# Mutating a Nanobody Against a DUF2695 Domain-Containing Protein

The target is the DUF2695 domain-containing protein from Georgenia, and the binder is a nanobody whose residues are numbered sequentially along the chain.

Target sequence: MSVDDGVQVLEDELAGLAELLTAPRRGECLMCFTNRMLVEFGCDRTLRWARRYAQLRSPHAYALRRRLARHGAFCDCEIFANGWDVTVPTVRDPEHGAECWPSEVTGCRGVRTGSTQPCSLWALRRRETPLR

Starting nanobody sequence: QVQLQESGGGLVQAGGSLRLSCAASGQTSSLRIFGWFRQAPGKEREFVALITRYRGDPYYADSVQGRFTISRDNAETTVYLQMNSLKPEDTAVYYCAAQKGPIKNGRLGFDYWGQGTQVTVSS

Folding the sequences together gives this model.
């Protein structure tokens, strides 16, 4: 029973660290959180980071998936490819092979508790509507 | 194939400071998280600090928060641990560790470990 108590303690600690690494910061908006997760840990072609944000910070955001889909986002990376732009230049990271959001953008501007709205660093991308 | 080499350990009096270094070599471009762990004689290995590769976000164990600072060199894959206000209970072998690839299934699993460096804090 008490054998391997030390192994269990470390495993519990590592699980706790994974939770901390993947949690929104205080006041952090959905877009800043999701971008931060994409830069470090990547997209798995689902809305895993957006869902995790809602689970942890916005339990009443019942229409979030539908709202993201309305703006062309069916996975976390599409939030930024199709839906929202940051108002400052991105930087290219050769290791990712893609553009990354610079951390020096001064961080998240904050949102109220329970909100899934972007903070003021993000603007909804203007969409061109096909004629005819 | 990643190799991690710690340096900077030694003997220091309580209240003193030490700076540990961890140099990574080999296929380091895949590394995403760097960490420091320690193991005192007769005790299990414990987490000390970690830092993420791209944003440089640091995280610390409660026992070292405010006293230790983890950092990295942007140009090299070298990670540092600045240890201030050292206490006798900080005496341990300190290990550098690194994890490649994205976090899978919400778990950390450090793939690479150094051989360790001894830190001894005398009263």
């Amino acid at each position: 029973m008490s054998v391997d108590d030390g192994v269990q303690v470390l495993e519990d600690e590592l699980a706790g660290l994974a939770e901390l690494l993947t949690a929104p910061r205080r006041g952090e908006c959905l877009m800043c959180f999701t971008n931060r997760m994409l830069v470090e840990f990547g997209c798995d072609r689902t809305l895993r980071w957006a869902r995790r944000y809602a689970q942890l910070r916005s339990p009443h955001a019942y229409a979030l998936r539908r709202r993201l889909a309305r703006h062309g986002a069916f996975c976390d990376c599409e939030i930024f490819a199709n839906g929202w732009d940051v108002t400052v230049p991105t930087v290219r990271d050769p290791e990712h092979g893609a553009e990354c959001w610079p951390s020096e953008v001064t961080g998240c501007r904050g949102v109220r508790t329970g909100s899934t709205q972007p903070c003021s660093l993000w603007a909804l991308r203007r969409r061109e509507t096909p004629l005819r | 194939q990643v190799q991690l080499q710690e340096s900077g350990g030694g003997l220091v009096q309580a209240g003193g400071s030490l700076r540990l270094s961890c140099a990574a070599s080999g296929q380091t471009s895949s590394l995403r998280i760097f960490g420091w762990f320690r193991q005192a004689p007769g005790k299990e290995r414990e987490f000390v600090a970690l830092i993420t590769r791209y944003r440089g976000d640091p995280y610390y164990a409660d026992s070292v928060q405010g006293r230790f600072t983890i950092s990295r060199d942007n140009a090299e894959t070298t990670v540092y641990l600045q240890m201030n206000s050292l206490k006798p209970e900080d005496t341990a072998v300190y290990y550098c560790a690194a994890q490649k690839g994205p976090i899978k299934n919400g778990r950390l699993g450090f793939d690479y470990w150094g051989q360790g460096t001894q830190v001894t804090v005398s009263s």

Every structure and every binding effect described here was computed, and none was measured in a laboratory.

## I33→P, L50→K and T52→S

The first variant carried three mutations. In CDR1, I33 packed against the target's F41. In CDR2, L50 sat on the target's L17 and L21, while T52 made a hydrogen bond to E40 and packed against it. Predicted affinity after the three mutations stood far below that of the best design so far, which was still the starting sequence, so none was kept. The model could not place the variant reliably, so there are no new contacts to compare. A likely contributor is K50, which would put a charge against two leucines, but the three effects cannot be separated.

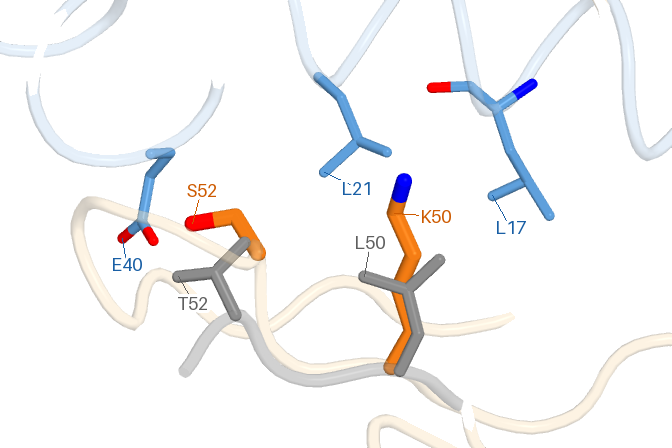
Close-up of L50→K and T52→S, the variant laid onto the earlier design's pose, with the old side chains in gray, the new ones in orange and target residues L17, L21 and E40 in blue. Dashes in these pictures mark polar contacts in a single prediction; the discussion ignores those that don't recur across predictions.

## T52→H and Y59→L

This variant changed two CDR2 residues: T52, with its hydrogen bond to E40, and Y59, whose ring lay on the target's L20 and L21. Due to the pair, the modelled interaction was severely undermined, and the starting design stayed in place. Again the model settled on no dependable pose. Leucine is as greasy as the surface it would face, so polarity at 59 does not account for the loss, and the contacts do not show which mutation mattered more.

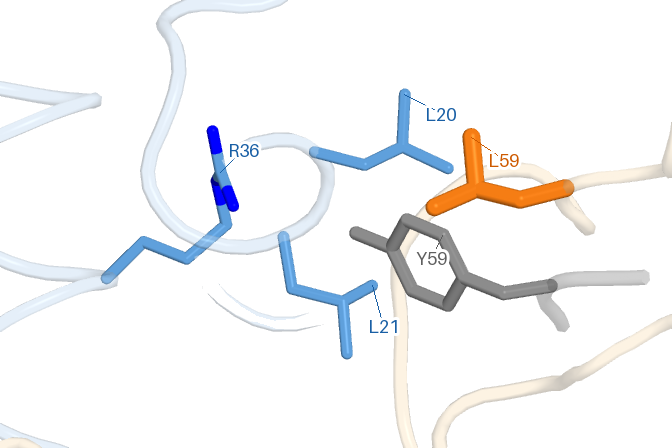
Close-up of Y59→L beside target residues L20, L21 and R36.

## F110→R

F110, in CDR3, packed on a single target residue, L14. Computed for F110→R: binding to the target about as tight as before. The mutation was not carried forward. R110 found no lasting partner on the target. Elsewhere, the binder's W113 came to rest on L10, while its E44 let go of G6. Because F110 had only one contact to lose, its side chain probably contributed little.

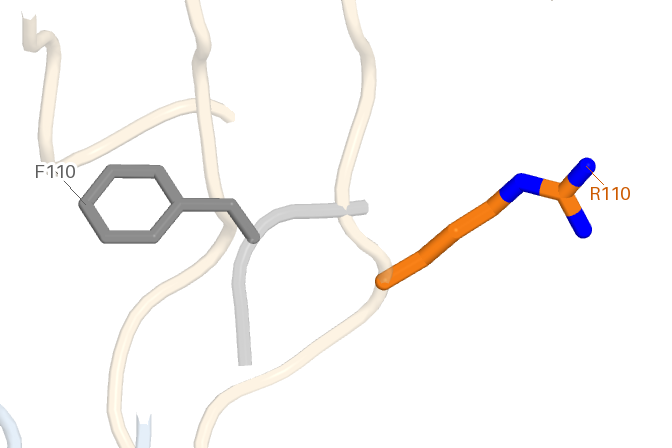
Close-up of F110→R, with the old binder laid onto the new pose; no target residue is close enough to be drawn.

## Y54→K and D57→Y

Both mutations fell in CDR2. Y54 packed on the target's V39, E40 and H96, and its backbone made a hydrogen bond to E40. D57 formed a salt bridge with R25. Once both mutations were in the sequence, affinity was expected to be essentially unchanged, and the best design so far kept its original residues. K54 held on to V39 only, Y57 came just within reach of R25, E40 and E104, and the binder's R55 lost its packing on R36. The contacts do not explain why so many losses cost so little.

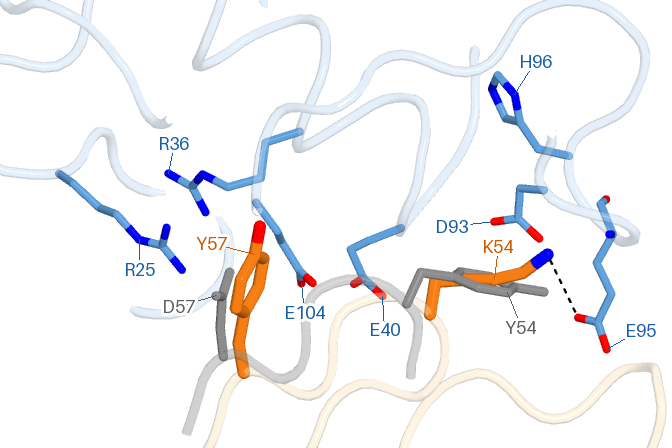
Close-up of Y54→K and D57→Y with target residues R25, R36, E40, D93, E95, H96 and E104.

## R55→P

R55 packed on the target's R36 and made a backbone hydrogen bond to E40, but it also lay near R25, which carries the same positive charge. The predicted effect of R55→P on target engagement was comparable to the best design so far, and R55 was retained. P55 packed on R25. The side chain of the binder's R32 gained a hydrogen bond to the backbone of V39, while Y54 no longer packed on E40. Relief from the like charges may have offset the lost contacts.

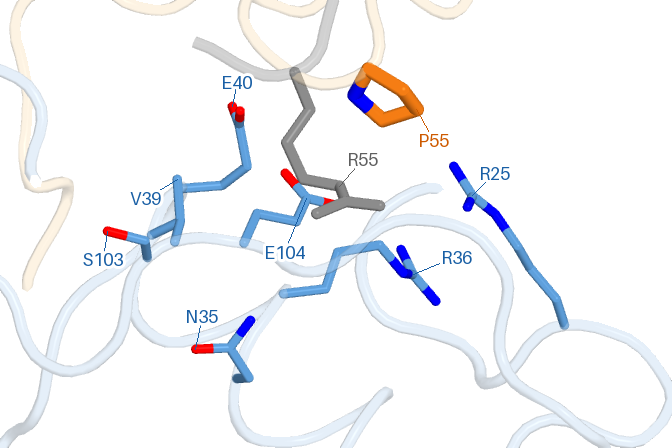
Close-up of R55→P with target residues R25, N35, R36, V39, E40, S103 and E104.

## Y54→P

Here Y54 was changed alone, putting at stake its packing on V39, E40 and H96 and its backbone hydrogen bond to E40. With Y54→P in place, the binder was predicted to underperform the best design so far, so Y54 remained. The model gave no trustworthy placement for P54. Proline is short and rigid, and probably cannot replace the broad contact of a tyrosine; the longer lysine, tried earlier alongside D57→Y, at least kept its hold on V39.

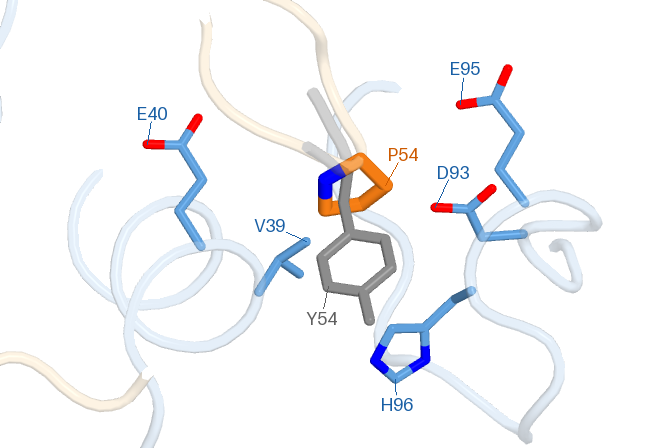
Close-up of Y54→P with target residues V39, E40, D93, E95 and H96.

## Y59→R

Y59 was mutated again, this time alone and to a long, charged residue. Its ring still lay on L20 and L21. Predicted affinity after Y59→R stood above that of the best design so far, and R59 was carried forward. The new side chain packed on L17 and L21. Arginine probably suits the spot because its long hydrocarbon stretch can lie against leucines while its charged end stays in contact with water.

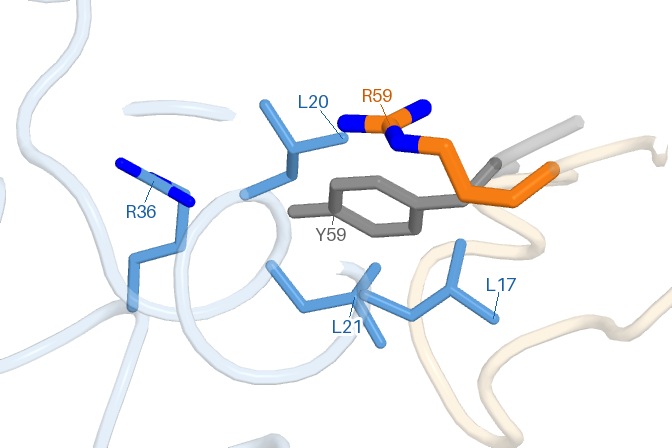
Close-up of Y59→R with target residues L17, L20, L21 and R36.

## R55→Y and P102→A

In the updated design, R55 packed on R36 and E40, kept its backbone hydrogen bond to E40 and still sat near the like-charged R25. P102, in CDR3, made only slight contact with F41 and R48. Due to this pair, the modelled interaction was reinforced, and both mutations were carried forward. Y55 packed on R36, V39 and E40 and kept the backbone hydrogen bond, while A102 packed on F41. D57 gained a contact with L21, which R59 gave up. Replacing a positive charge near R25 with an aromatic ring probably helped, though A102 may share the credit.

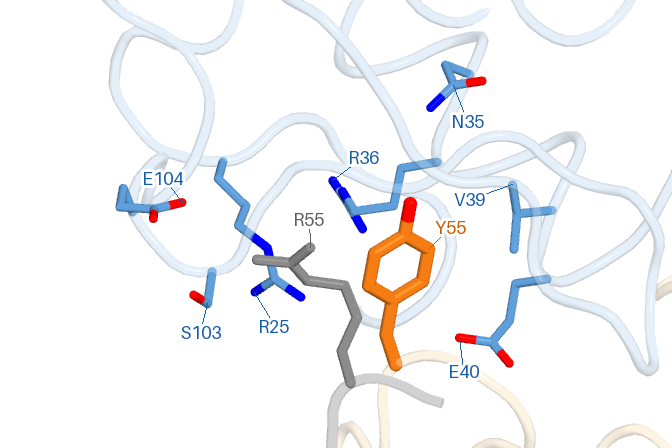
Close-up of R55→Y with target residues R25, N35, R36, V39, E40, S103 and E104.

## R107→F, L108→N and F110→I

All three mutations lay in CDR3. L108 packed on the target's L14, L17 and A18, while R107 only grazed A18 and F110 only grazed L14. Computed for the trio: much weaker binding to the target. The best design so far was left as it was. The whole pose shifted. F107 packed on L14, but N108 and I110 had no lasting contact, and D57 came away from L21. Polar asparagine is a poor match for a greasy patch, which probably hurt, although the trio was never split.

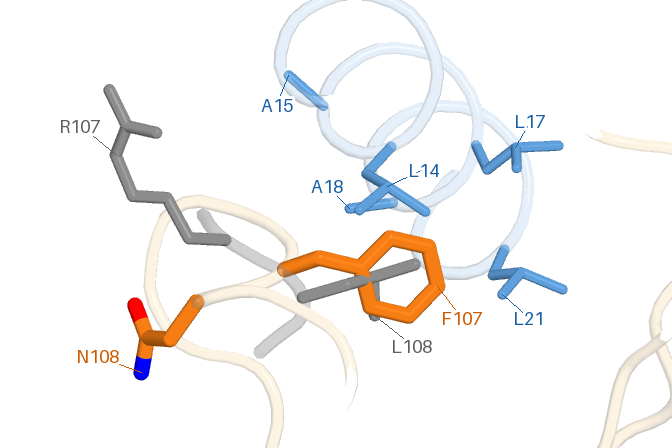
Close-up of R107→F and L108→N with target residues L14, A15, L17, A18 and L21.

## R32→P and R59→G

R32, in CDR1, lay at the edge of contact with E40, and R59 packed on L17. Once both mutations were in the sequence, affinity was expected to be far lower, so both arginines stayed. P32 packed on F41 and the binder's F47 picked up L14, but G59 hardly reached L17 and D57 lost L21. Glycine has no side chain to cover the leucines, a plausible part of the loss, with the share due to P32 unknown.

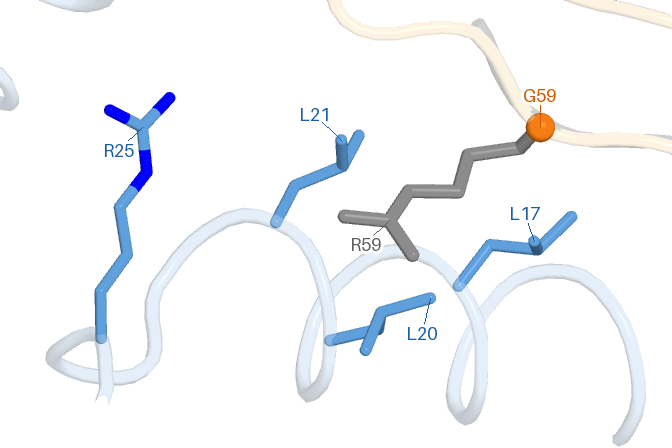
Close-up of R59→G with target residues L17, L20, L21 and R25.

## R59→Y

This single mutation put the original tyrosine back at position 59, in place of the arginine that packed on L17. The predicted effect of R59→Y on target engagement was reduced relative to the best design so far, and R59 was kept. Y59 returned to L20 and L21, while T52 and D57 both lost their packing on L21. The arginine therefore seems to fit better even in the changed surroundings, perhaps because it leaves L21 open to its neighbours.

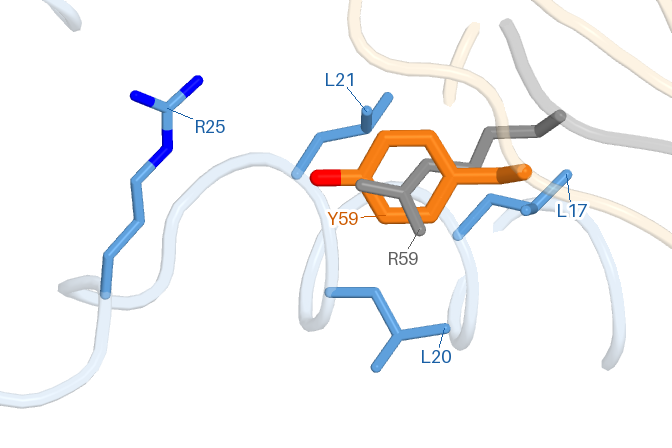
Close-up of R59→Y with target residues L17, L20, L21 and R25.

## Y54→S, Y55→R and I103→V

Y54 packed on V39, E40 and H96, and Y55 on R36, V39 and E40; the backbone of each made a hydrogen bond to E40. I103, in CDR3, packed on F41 and made a backbone hydrogen bond to R48. With all three mutations in place, the binder was predicted to fall far short of the best design so far, and none was kept. S54 bonded to E40 through both backbone and side chain, but packed on nothing. R55 only brushed R25 and V105, and V103 kept F41 but lost the bond to R48. The loss of two aromatic rings is a likely cause, though the three effects are mixed.

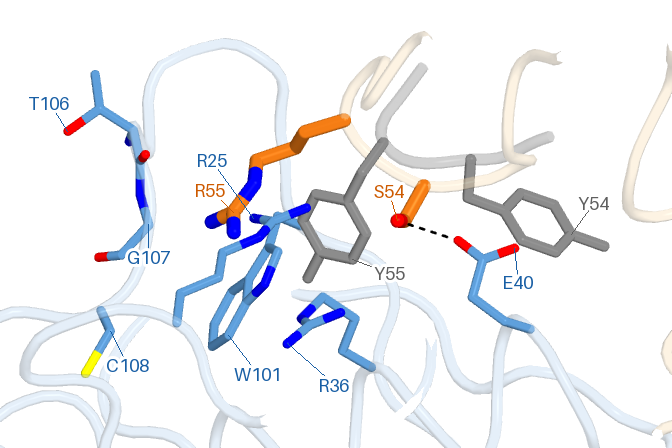
Close-up of Y54→S and Y55→R, the old binder laid onto the new pose, with target residues R25, R36, E40, W101, T106, G107 and C108.

## R32→Y

R32, at the edge of contact with E40, was now changed alone. Predicted affinity after R32→Y stood below that of the best design so far, so the arginine stayed. Y32 actually packed on E40, while D57 lost L21. More contact did not mean a better prediction: tyrosine lacks the positive charge that probably suits the neighbourhood of an acidic residue.

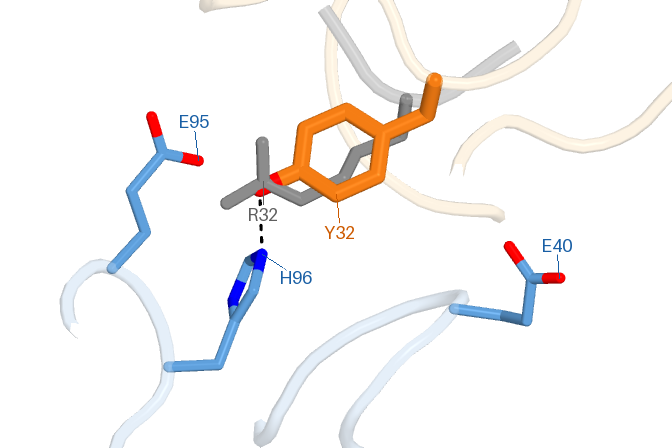
Close-up of R32→Y with target residues E40, E95 and H96.

## I33→E

I33, packed on F41, was also tested alone. Due to I33→E, the modelled interaction was severely undermined, and I33 was retained. No reliable pose emerged. A negative charge facing an aromatic ring, where a greasy side chain had been, is the probable reason.

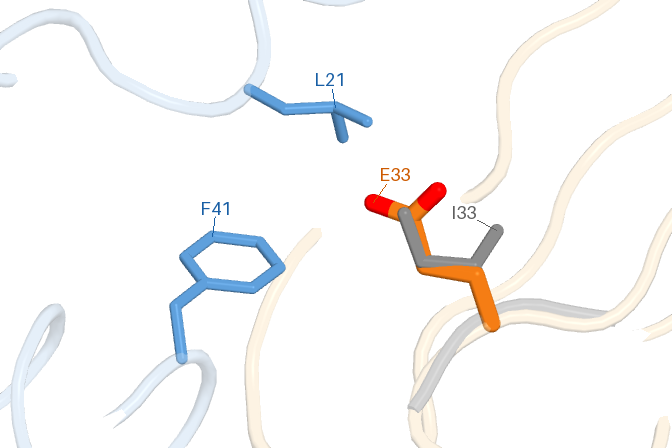
Close-up of I33→E, the variant laid onto the earlier design's pose, with target residues L21 and F41.

## A102→G, I103→L and G106→L

Three CDR3 residues changed together. A102 packed on F41; I103 packed on F41 and made a backbone hydrogen bond to R48; G106 just touched A15 and A18. Computed for the trio: tighter binding to the target. All three were carried forward. G102 gave up F41 for a backbone hydrogen bond to R48, L103 kept both of its predecessor's contacts, and L106 packed on W49 and R52. The new greasy contact from L106 is the most visible gain, but no variant isolated it.

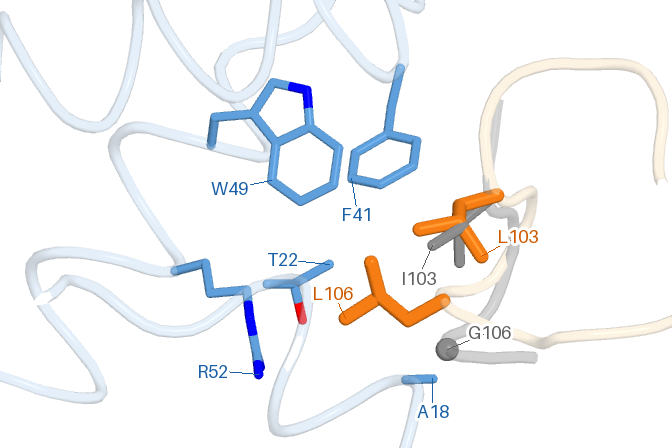
Close-up of I103→L and G106→L with target residues A18, T22, F41, W49 and R52.

## D57→A

By this stage D57 packed on L21 and no longer formed the salt bridge with R25. Once D57→A was in the sequence, affinity was expected to be far lower, so D57 stayed. The model found no dependable pose. One contact with L21 hardly explains so large a drop, and D57→Y, paired earlier with Y54→K in the starting design, had come out level.

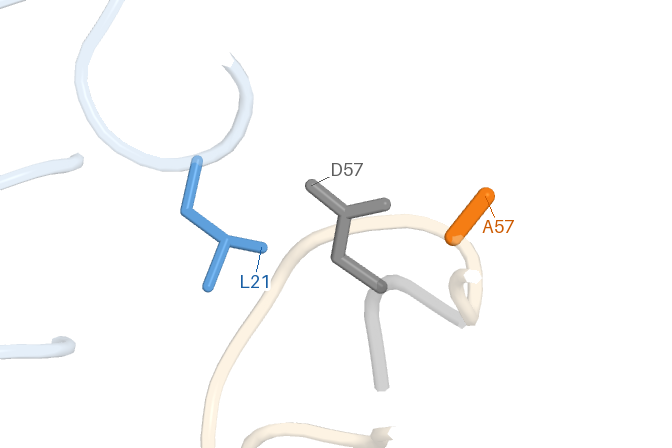
Close-up of D57→A, the variant laid onto the earlier design's pose, with target residue L21.

## Q99→E and R107→K

Neither of these CDR3 residues had a lasting contact with the target. The predicted effect of the pair on target engagement was comparable to the best design so far, and neither mutation was adopted. E99 and K107 also stayed free of the target. Around them, the side chain of R32 gained a hydrogen bond to the backbone of E40, while T52 and D57 lost L21 and L108 lost A18. Residues that touch nothing probably have little to offer directly.

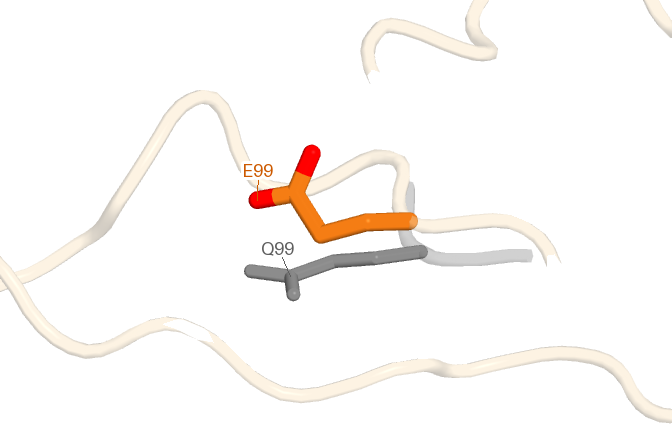
Close-up of Q99→E; no target residue is close enough to be drawn.

## The final design

The best design overall combined R55→Y, Y59→R, P102→G, I103→L and G106→L, and its predicted affinity stood far above that of the starting nanobody.

Final nanobody sequence: QVQLQESGGGLVQAGGSLRLSCAASGQTSSLRIFGWFRQAPGKEREFVALITRYYGDPRYADSVQGRFTISRDNAETTVYLQMNSLKPEDTAVYYCAAQKGGLKNLRLGFDYWGQGTQVTVSS

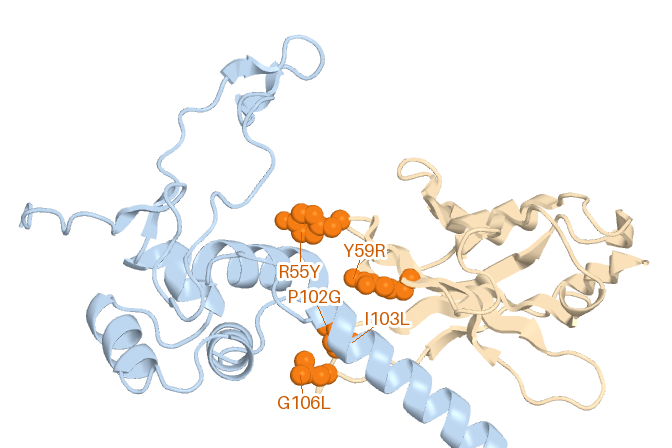
The whole final complex, with the target in pale blue, the binder in pale orange and the side chains that differ from the start as orange spheres.

## What this target wants from a binder

The predictions favor a greasy core with selected polar and charged residues around it. Position 33 needs a greasy side chain against F41, and glutamate there was costly. L50 and L108 cover the target's leucine-rich patch around L17 and L21; lysine at 50 and asparagine at 108 appeared only in losing groups, so the warning against them is reasonable but unproven.

At position 59, arginine was favored over tyrosine in two separate comparisons. Around E40, tyrosines at 54 and 55 give broad packing plus backbone hydrogen bonds. Proline at 54 is best avoided, and a positive charge at 55, near R25, looks less suitable than an aromatic ring. R32 is worth keeping despite its slight contact, and so is D57, although the reason for its importance remains unclear.

In CDR3, leucines at 103 and 106 with glycine at 102 worked as a set, reaching F41, R48, W49 and R52. Positions 99, 107 and 110 look more tolerant, since changes confined to them left the prediction level. For further design, the predictions favor protecting the greasy contacts first, then matching charge around E40 and R25.